# Reviewing a nanobody against a MutS-like N-terminal domain

The surface this nanobody covers has two neighboring parts: a helix bearing aromatic and charged side chains, and a β-strand with an exposed backbone edge. Both belong to the target, a DNA mismatch repair protein MutS-like N-terminal domain-containing protein from Bacteroidales.

Target sequence: METNNQNQEKSLLESYNWMKSKHPDAVFLFRSGDSYEAYKGDAERIGHTLSIGVSKESVGDMGTIPVVSFPMADLDVNLPKLIRKGLRVAICDKR

Starting nanobody: QVQLQESGGGLVQPGGSLRLSCAASGSISRIFLMGWYRQDPGKGRELVALIDEDGDTLYAGSVKGRFTISRDNAKNTVYLEMSSLKPEDTAVYYCNALIYDSVGRLIQFWGQGTQVTVSS

The two are predicted to dock like this:
């Protein structure tokens, strides 16, 4: 269980960090089950914009990083708020 | 609507080579990146390689030096040339693309997967 989740999280964060380096002005949302998640600086920007809490979570081998999460059902309400603040949104799956 | 179609998987002996292809079709304006992930049954998927629109690449450490990703922007196609294949490379390989939509968002798409089996 944890080894499989740790490998998936490590792979996700490696690709995320690379994608951010190539498109730093985009904020990334990752679909995880019935939720969307965002990480690191994106979590802080999204949490501030949406007025939702930012947690600190141990993800992969990166130690504790900021994470924001909201239910998938809230995307229709939350996405327009992000767009109105001028954020370019990338929508991805953790698959 | 966008579809990704993989091809090139199969059975190969250790030390062998395969070339995977993935073509994106549909209403495609601009592809930010394409790449490959792989998955063993009952496990999470892992990164294999990514390539952006400028040709810059990222490789997982386990495949670096053995696999080469390349991209044909005119055909909206990504390739994975796999050499020195090992039994641990056995997996379903999934094509991945992150594509701009009409309002400038980036949307991720996946293919159905192609099986690669490395066995004597």
């Amino acid at each position: 269980m944890e080894t499989n989740n740790q490998n998936q999280e490590k792979s996700l964060l490696e690709s995320y960090n690379w994608m951010k380096s190539k498109h730093p002005d985009a904020v990334f949302l990752f679909r995880s089950g019935d939720s969307y998640e965002a990480y690191k600086g994106d979590a802080e920007r999204i949490g501030h914009t949406l007025s939702i809490g930012v947690s600190k979570e141990s993800v992969g081998d990166m130690g504790t990083i900021p994470v924001v999460s909201f239910p998938m059902a809230d995307l229709d309400v939350n996405l327009p708020k992000l767009i109105r603040k001028g954020l370019r949104v990338a929508i991805c799956d953790k698959r | 609507q966008v579809q990704l179609q993989e091809s090139g998987g199969g059975l190969v002996q250790p030390g062998g080579s395969l070339r995977l292809s993935c073509a994106a079709s549909g209403s495609i304006s601009r592809i930010f990146l394409m790449g490959w992930y792989r998955q063993d049954p009952g496990k999470g998927r892992e990164l294999v390689a990514l390539i952006d629109e400028d040709g810059d690449t990222l490789y997982a450490g386990s495949v670096k030096g053995r696999f080469t990703i390349s991209r044909d922007n005119a055909k909206n196609t990504v390739y994975l040339e796999m050499s020195s294949l090992k039994p641990e490379d056995t997996a379903v390989y999934y094509c991945n693309a992150l594509i701009y939509d009409s309002v400038g968002r980036l949307i991720q798409f996946w293919g159905q997967g192609t099986q690669v089996t490395v066995s004597s």

Residues are numbered sequentially along each chain, not by an antibody scheme. The binder's CDR1 and CDR2 face the target helix around W18, M19 and K22, while CDR3 pairs with the target strand from V89 to D93. All structures here are modelled, and every verdict on binding is a prediction drawn from them rather than a measurement.

## D56→G, L98→D and I107→L

Binder D56 forms a salt bridge with target K22, while L98 and I107 rest against target C92 and I91, respectively. With these three mutations, the complex is predicted to form far less readily than with the starting design. The mutant has no reliable modelled position. Losing the salt bridge and putting a charge in a nonpolar contact are both plausible causes.

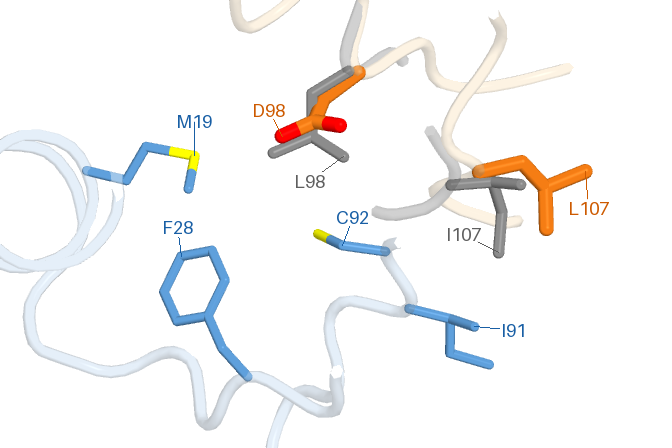
L98→D and I107→L overlaid on the earlier pose, with old side chains gray, new ones orange, and target M19, F28, I91 and C92 blue. The close-ups each come from a single predicted structure, whose polar contacts are dashed; the text goes by what most predictions agree on, which may be fewer bonds.

## D56→L

This CDR2 mutation replaces only the aspartate at 56, a partner of target K22. The direction of predicted binding is steeply downward, and the model cannot place the binder with confidence. Leucine is similar in shape but uncharged, which suggests that the carboxylate is what matters here.

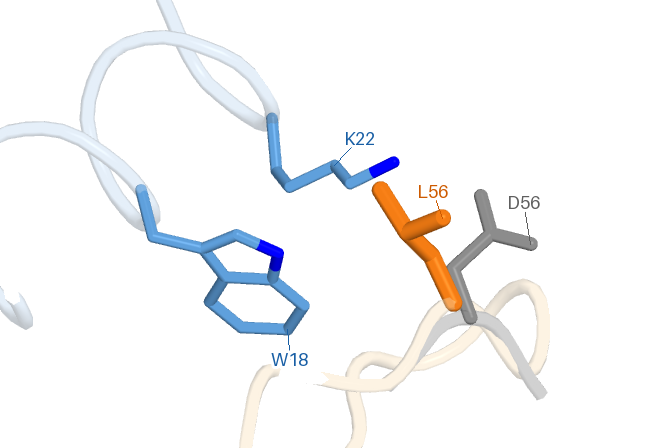
D56→L overlaid on the earlier pose, beside target W18 and K22.

## D52→L, Y100→N and L106→Y

Binder D52 touches target W18 and pairs with K22, and binder Y100 hydrogen-bonds to target H23. Binder L106 lies against target H23 and A90 while its backbone bonds to the strand. The mutant is likely a far poorer binder than the best design so far. No dependable pose emerges, so a lost charge pair, a lost hydrogen bond and crowding by tyrosine all remain possible.

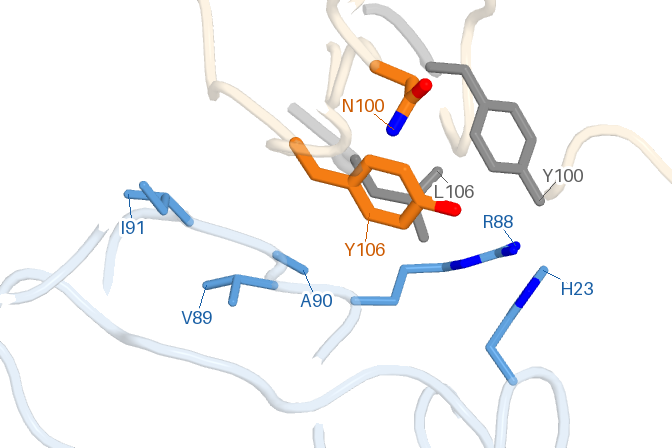
L106→Y and Y100→N with target H23, R88, V89, A90 and I91.

## I51→V, D56→T and Q108→R

In CDR2, I51 grazes target W18 and D56 pairs with target K22. In CDR3, Q108 touches target C92 and bonds to the backbone of I91 and D93. Predicted affinity is greatly diminished, and the binding geometry is uncertain. Removing the charge at 56 may be enough to explain it, although arginine could also fit poorly along the strand.

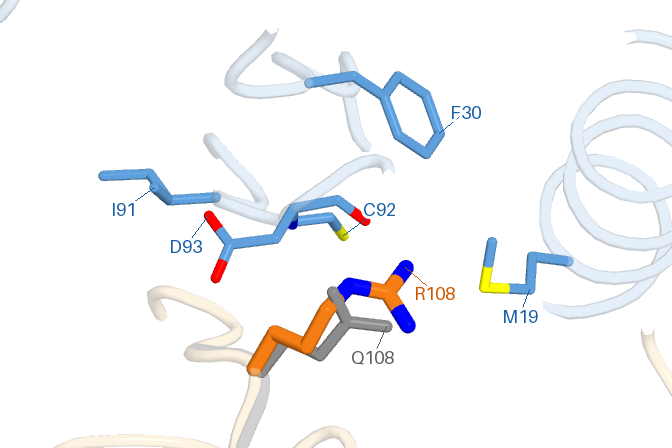
Q108→R overlaid on the earlier pose, near target M19, F30, I91, C92 and D93.

## R105→S, I107→V and Q108→E

These CDR3 residues contact target L79, I91 and the I91–D93 stretch, respectively. Computed binding goes down sharply, leaving no trustworthy pose. Serine and valine offer less packing surface, and glutamate cannot donate a side-chain hydrogen bond as glutamine can. Any of these might contribute.

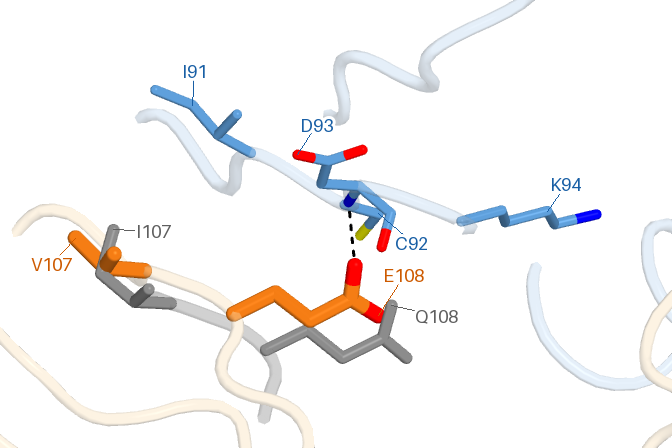
Q108→E and I107→V with target I91, C92, D93 and K94.

## Y59→R, L106→F and Q108→Y

Binder Y59 only brushes target E14, whereas L106 and Q108 both hydrogen-bond to the target strand. Upon mutation, the complex is expected to form much less readily. Its arrangement is unresolved, but two added aromatic rings may be too bulky to let the backbones pair.

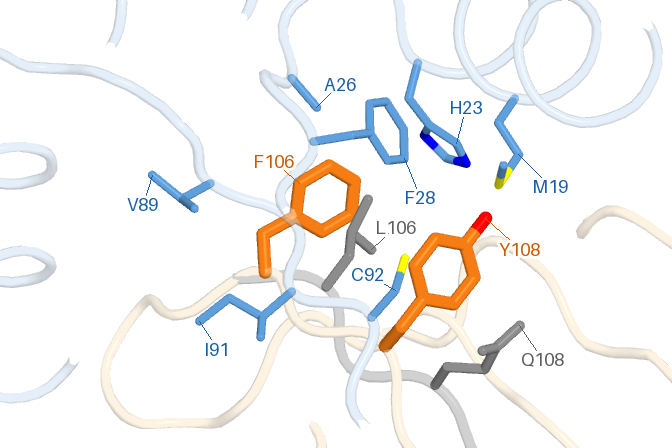
L106→F and Q108→Y among target M19, H23, A26, F28, V89, I91 and C92.

## L33→M, I51→M and L106→M

L33 in CDR1 rests on target M19, I51 in CDR2 hardly reaches target W18, and L106 in CDR3 meets target H23 and A90. Predicted binding moves upward, and this mutant becomes the best design so far.

M33 and M51 keep their predecessors' contacts. M106 holds the backbone bonds to target V89 and I91 and now lies against R88 and A90. Elsewhere, binder D52 and E53 gain contacts with target H23, and binder Y100 moves its hydrogen bond from target H23 to R88. Binder F32 loses touch with target K22, as does L58 with target E14. Flexible methionines may let the interface settle differently, but no single mutation can be credited.

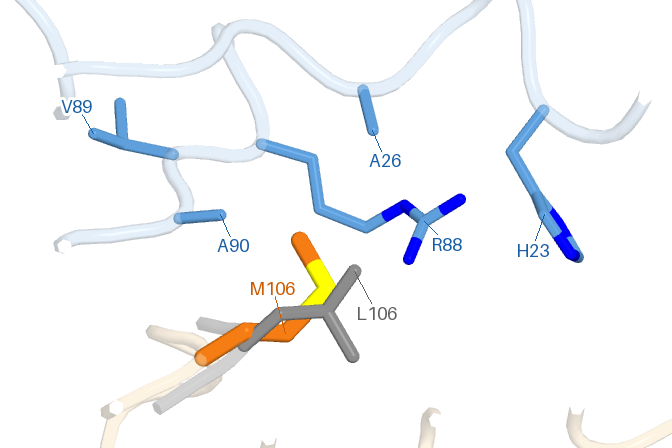
L106→M with target H23, A26, R88, V89 and A90.

## M106→T

Binder M106 sits in the paired strand, its side chain against target R88 and A90. Threonine here likely makes a much poorer binder than the best design so far. No reliable pose is found; a short, branched, polar side chain probably cannot replace methionine's packing.

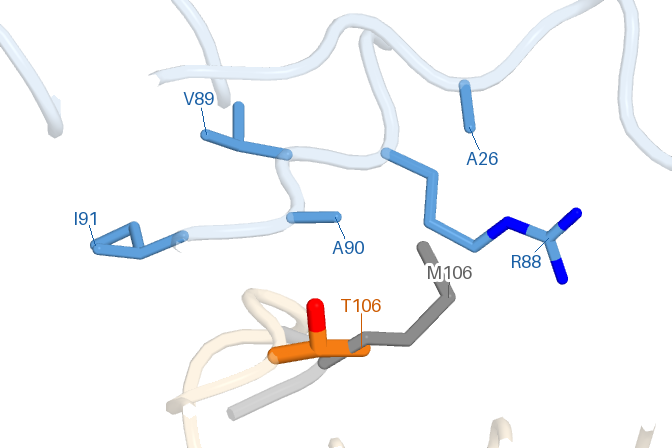
M106→T with target A26, R88, V89, A90 and I91.

## D52→W, L98→W and Q108→N

Binder D52 now touches target W18 and hydrogen-bonds to H23, while binder L98 and Q108 both meet target C92. Modelled affinity falls far below that of the best design so far. The new contacts cannot be read, but two tryptophans could overfill the interface, and asparagine may fall short of the target D93 backbone.

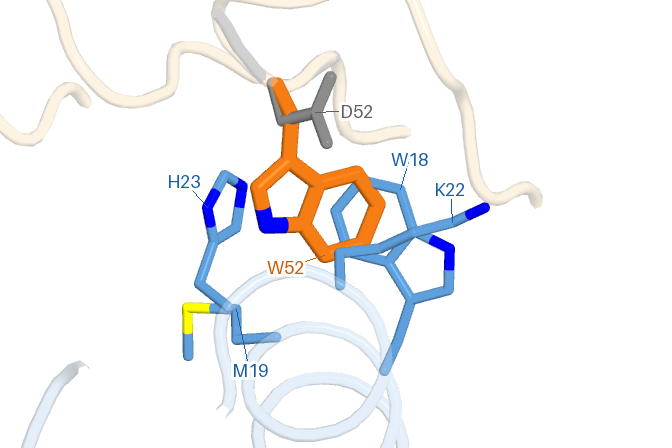
D52→W overlaid on the earlier pose, beside target W18, M19, K22 and H23.

## L58→A

L58 in CDR2 leans on target W18. With alanine, predicted binding stays about where it was, and the mutation is not carried forward. A58 still touches W18, suggesting that the larger side chain is dispensable. Target R88 gains a salt bridge with binder E53 but also comes near the like charge of binder R30, effects that may offset each other.

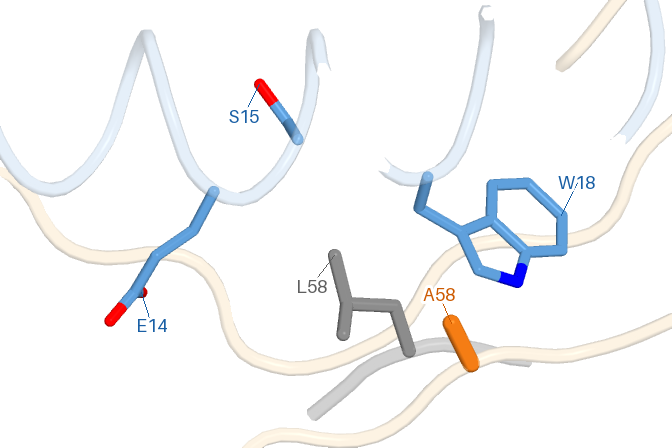
L58→A with target E14, S15 and W18.

## L50→T, T57→W and M106→Q

Binder L50 covers target S15 and W18, T57 skims that same tryptophan, and M106 contacts target R88 and A90. After these mutations, the complex is predicted to form far less readily, with no settled pose. Making two nonpolar contacts polar is a reasonable explanation, though the added bulk at 57 cannot be excluded.

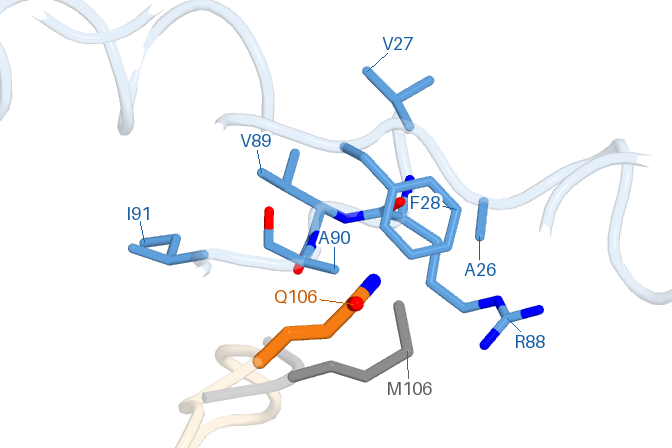
M106→Q overlaid on the earlier pose, near target A26 to F28 and R88 to I91.

## D52→N, D56→I and I107→L

Binder D52 hydrogen-bonds to target H23, D56 pairs with target K22, and I107 rests on target I91. The computed change in binding is strongly downward. Although the mutant cannot be placed reliably, neutralizing both aspartates probably leaves K22 without a partner, in keeping with the earlier mutations at 56.

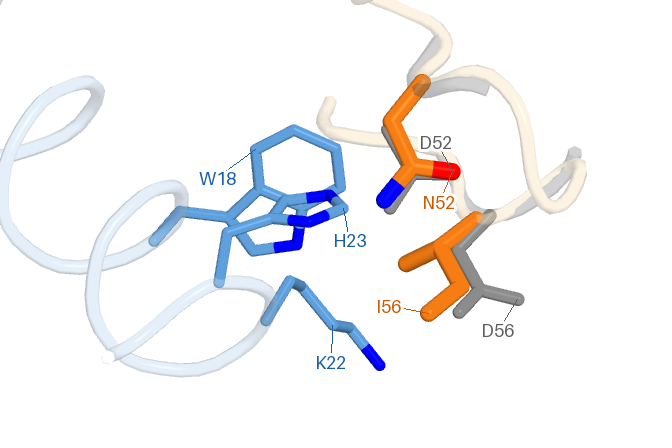
D52→N and D56→I overlaid on the earlier pose, beside target W18, K22 and H23.

## M33→D, M51→I and L58→K

Binder M33 touches target M19, while M51 grazes target W18 and L58 rests against it. The mutant, which restores the original isoleucine at 51, is likely a better binder than the best design so far and takes its place.

D33 contacts target W18 and hydrogen-bonds to H23, and I51 and K58 keep the earlier W18 contacts. Binder D52 trades its H23 bond for a salt bridge with target K22, and M106 reaches H23. Binder E53 and D56 lose their packing against target H23 and K22, respectively. Better polar pairing around these two residues may explain the gain, but the mutations are not tested separately.

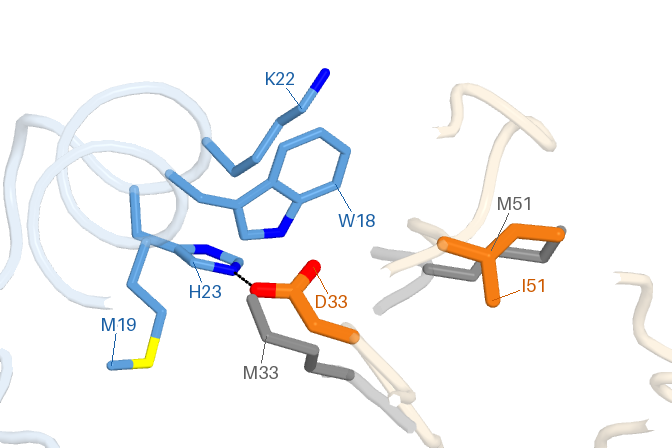
M33→D and M51→I with target W18, M19, K22 and H23.

## R105→I

R105 in CDR3 lies against L79 on another target helix. With isoleucine, predicted affinity improves over the best design so far, and the mutation is kept. I105 touches both target L79 and I83, binder G104 gains a backbone hydrogen bond with target V89, and binder L98 meets target H23. A branched hydrocarbon probably suits this nonpolar patch better than arginine and may help extend the strand pairing.

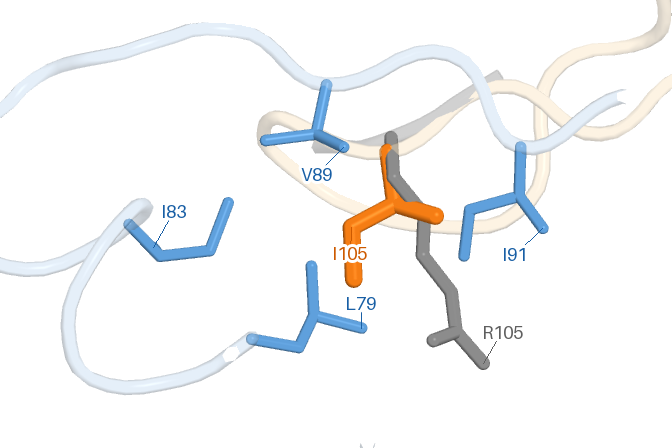
R105→I with target L79, I83, V89 and I91.

## I51→F, T57→I and G104→Y

Binder I51 and T57 lie at the fringe of target W18, and G104 bonds to the backbone of target V89. Expected binding drops a long way, and no credible pose results. Replacing glycine may strain CDR3, or the larger CDR2 residues may disturb their own loop.

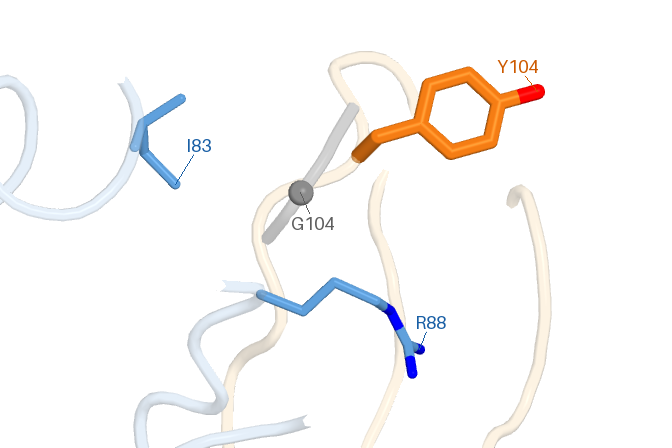
G104→Y overlaid on the earlier pose, near target I83 and R88.

## I51→Q, L98→F and G104→L

Binder I51 scarcely meets target W18, L98 touches target H23, and G104 pairs with target V89. Upon these mutations, the modelled complex forms far less readily.

Q51 remains peripheral, and F98 contacts target M19, F28 and C92. L104 keeps the backbone bond and adds contacts with target I83 and R88. Binder D33 gains a hydrogen bond to target W18, while M106 loses target R88. These mostly added contacts do not explain the decline.

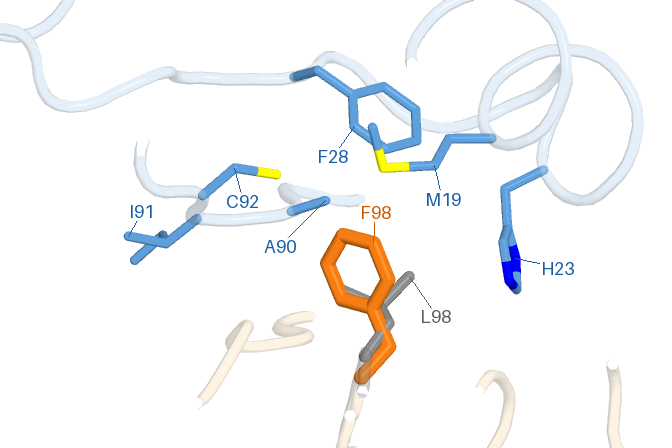
L98→F among target M19, H23, F28, A90, I91 and C92.

## D33→K

D33 in CDR1 hydrogen-bonds to target H23. Reversing its charge sends predicted binding sharply downward, with no well-defined pose. Since leucine and methionine are both accommodated here, the trouble is probably a positive charge near target K22 and H23, beyond the loss of a hydrogen bond.

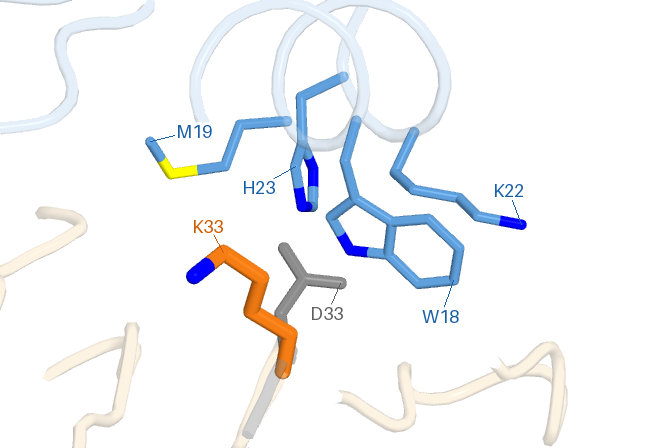
D33→K overlaid on the earlier pose, beside target W18, M19, K22 and H23.

## D33→E, L50→F and D52→E

Binder D33 bonds to target H23, L50 rests on target W18, and D52 pairs with target K22. This mutant is likely a far weaker binder than the best design so far, and its placement is uncertain. Charge is conserved but all three side chains grow, which suggests crowding against the helix.

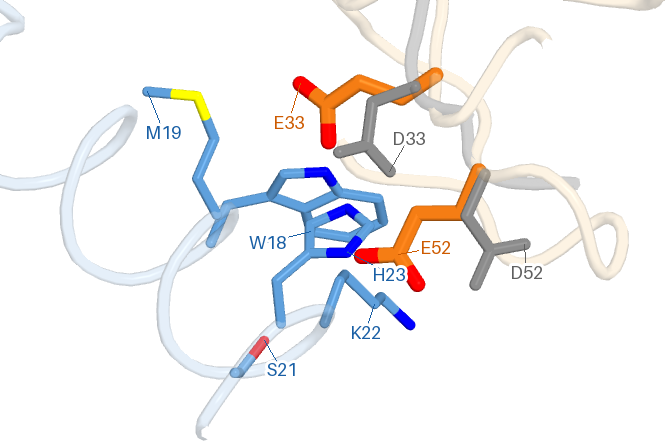
D33→E and D52→E overlaid on the earlier pose, near target W18, M19, S21, K22 and H23.

## D56→E

Binder D56 forms a salt bridge with target K22, and glutamate lengthens it by one carbon. Predicted affinity is roughly retained, and the design keeps aspartate. E56 makes the same salt bridge, supporting the inference that charge matters more than length at this position.

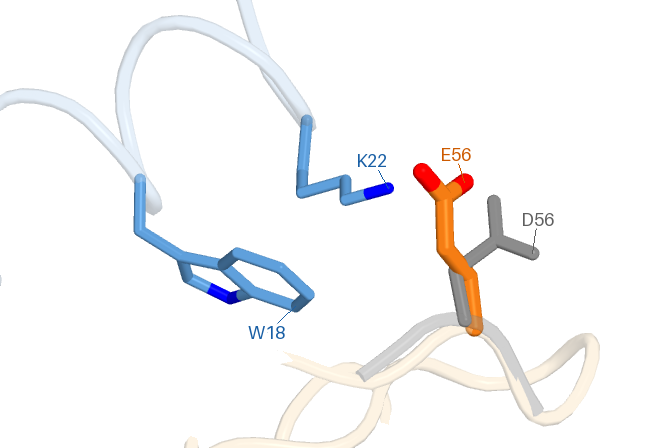
D56→E with target W18 and K22.

## The design with L33→D, L58→K, R105→I and L106→M

The best design overall carries these four mutations and is predicted to bind far better than the starting nanobody, with a confidently modelled interface.

Final sequence: QVQLQESGGGLVQPGGSLRLSCAASGSISRIFDMGWYRQDPGKGRELVALIDEDGDTKYAGSVKGRFTISRDNAKNTVYLEMSSLKPEDTAVYYCNALIYDSVGIMIQFWGQGTQVTVSS

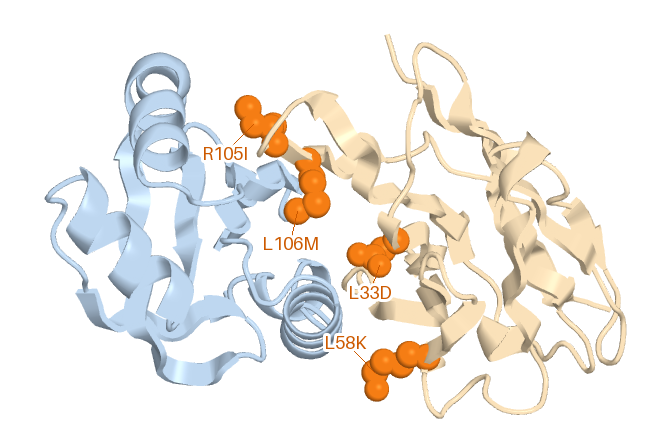
The whole final complex, with the target pale blue, the binder pale orange and the side chains that differ from the start as orange spheres.

Against the target's W18 helix, the predictions favor acidic binder residues around K22 and H23. Position 56 is the clearest case: aspartate or glutamate serves, and every mutant with a neutral residue there fares much worse. Aspartates at 33 and 52 and leucine at 50 are also favored, though that evidence comes mostly from combined mutations. Position 58 accommodates leucine, alanine or lysine.

Along the target strand, the predictions favor backbone pairing through binder G104, M106 and Q108, with methionine or leucine at 106 and isoleucine at 105 to cover target L79 and I83. They argue against lysine at 33 and threonine at 106 and, less directly, against added bulk at 50, 52, 98 and 104, aromatic rings at 106, or replacing Q108.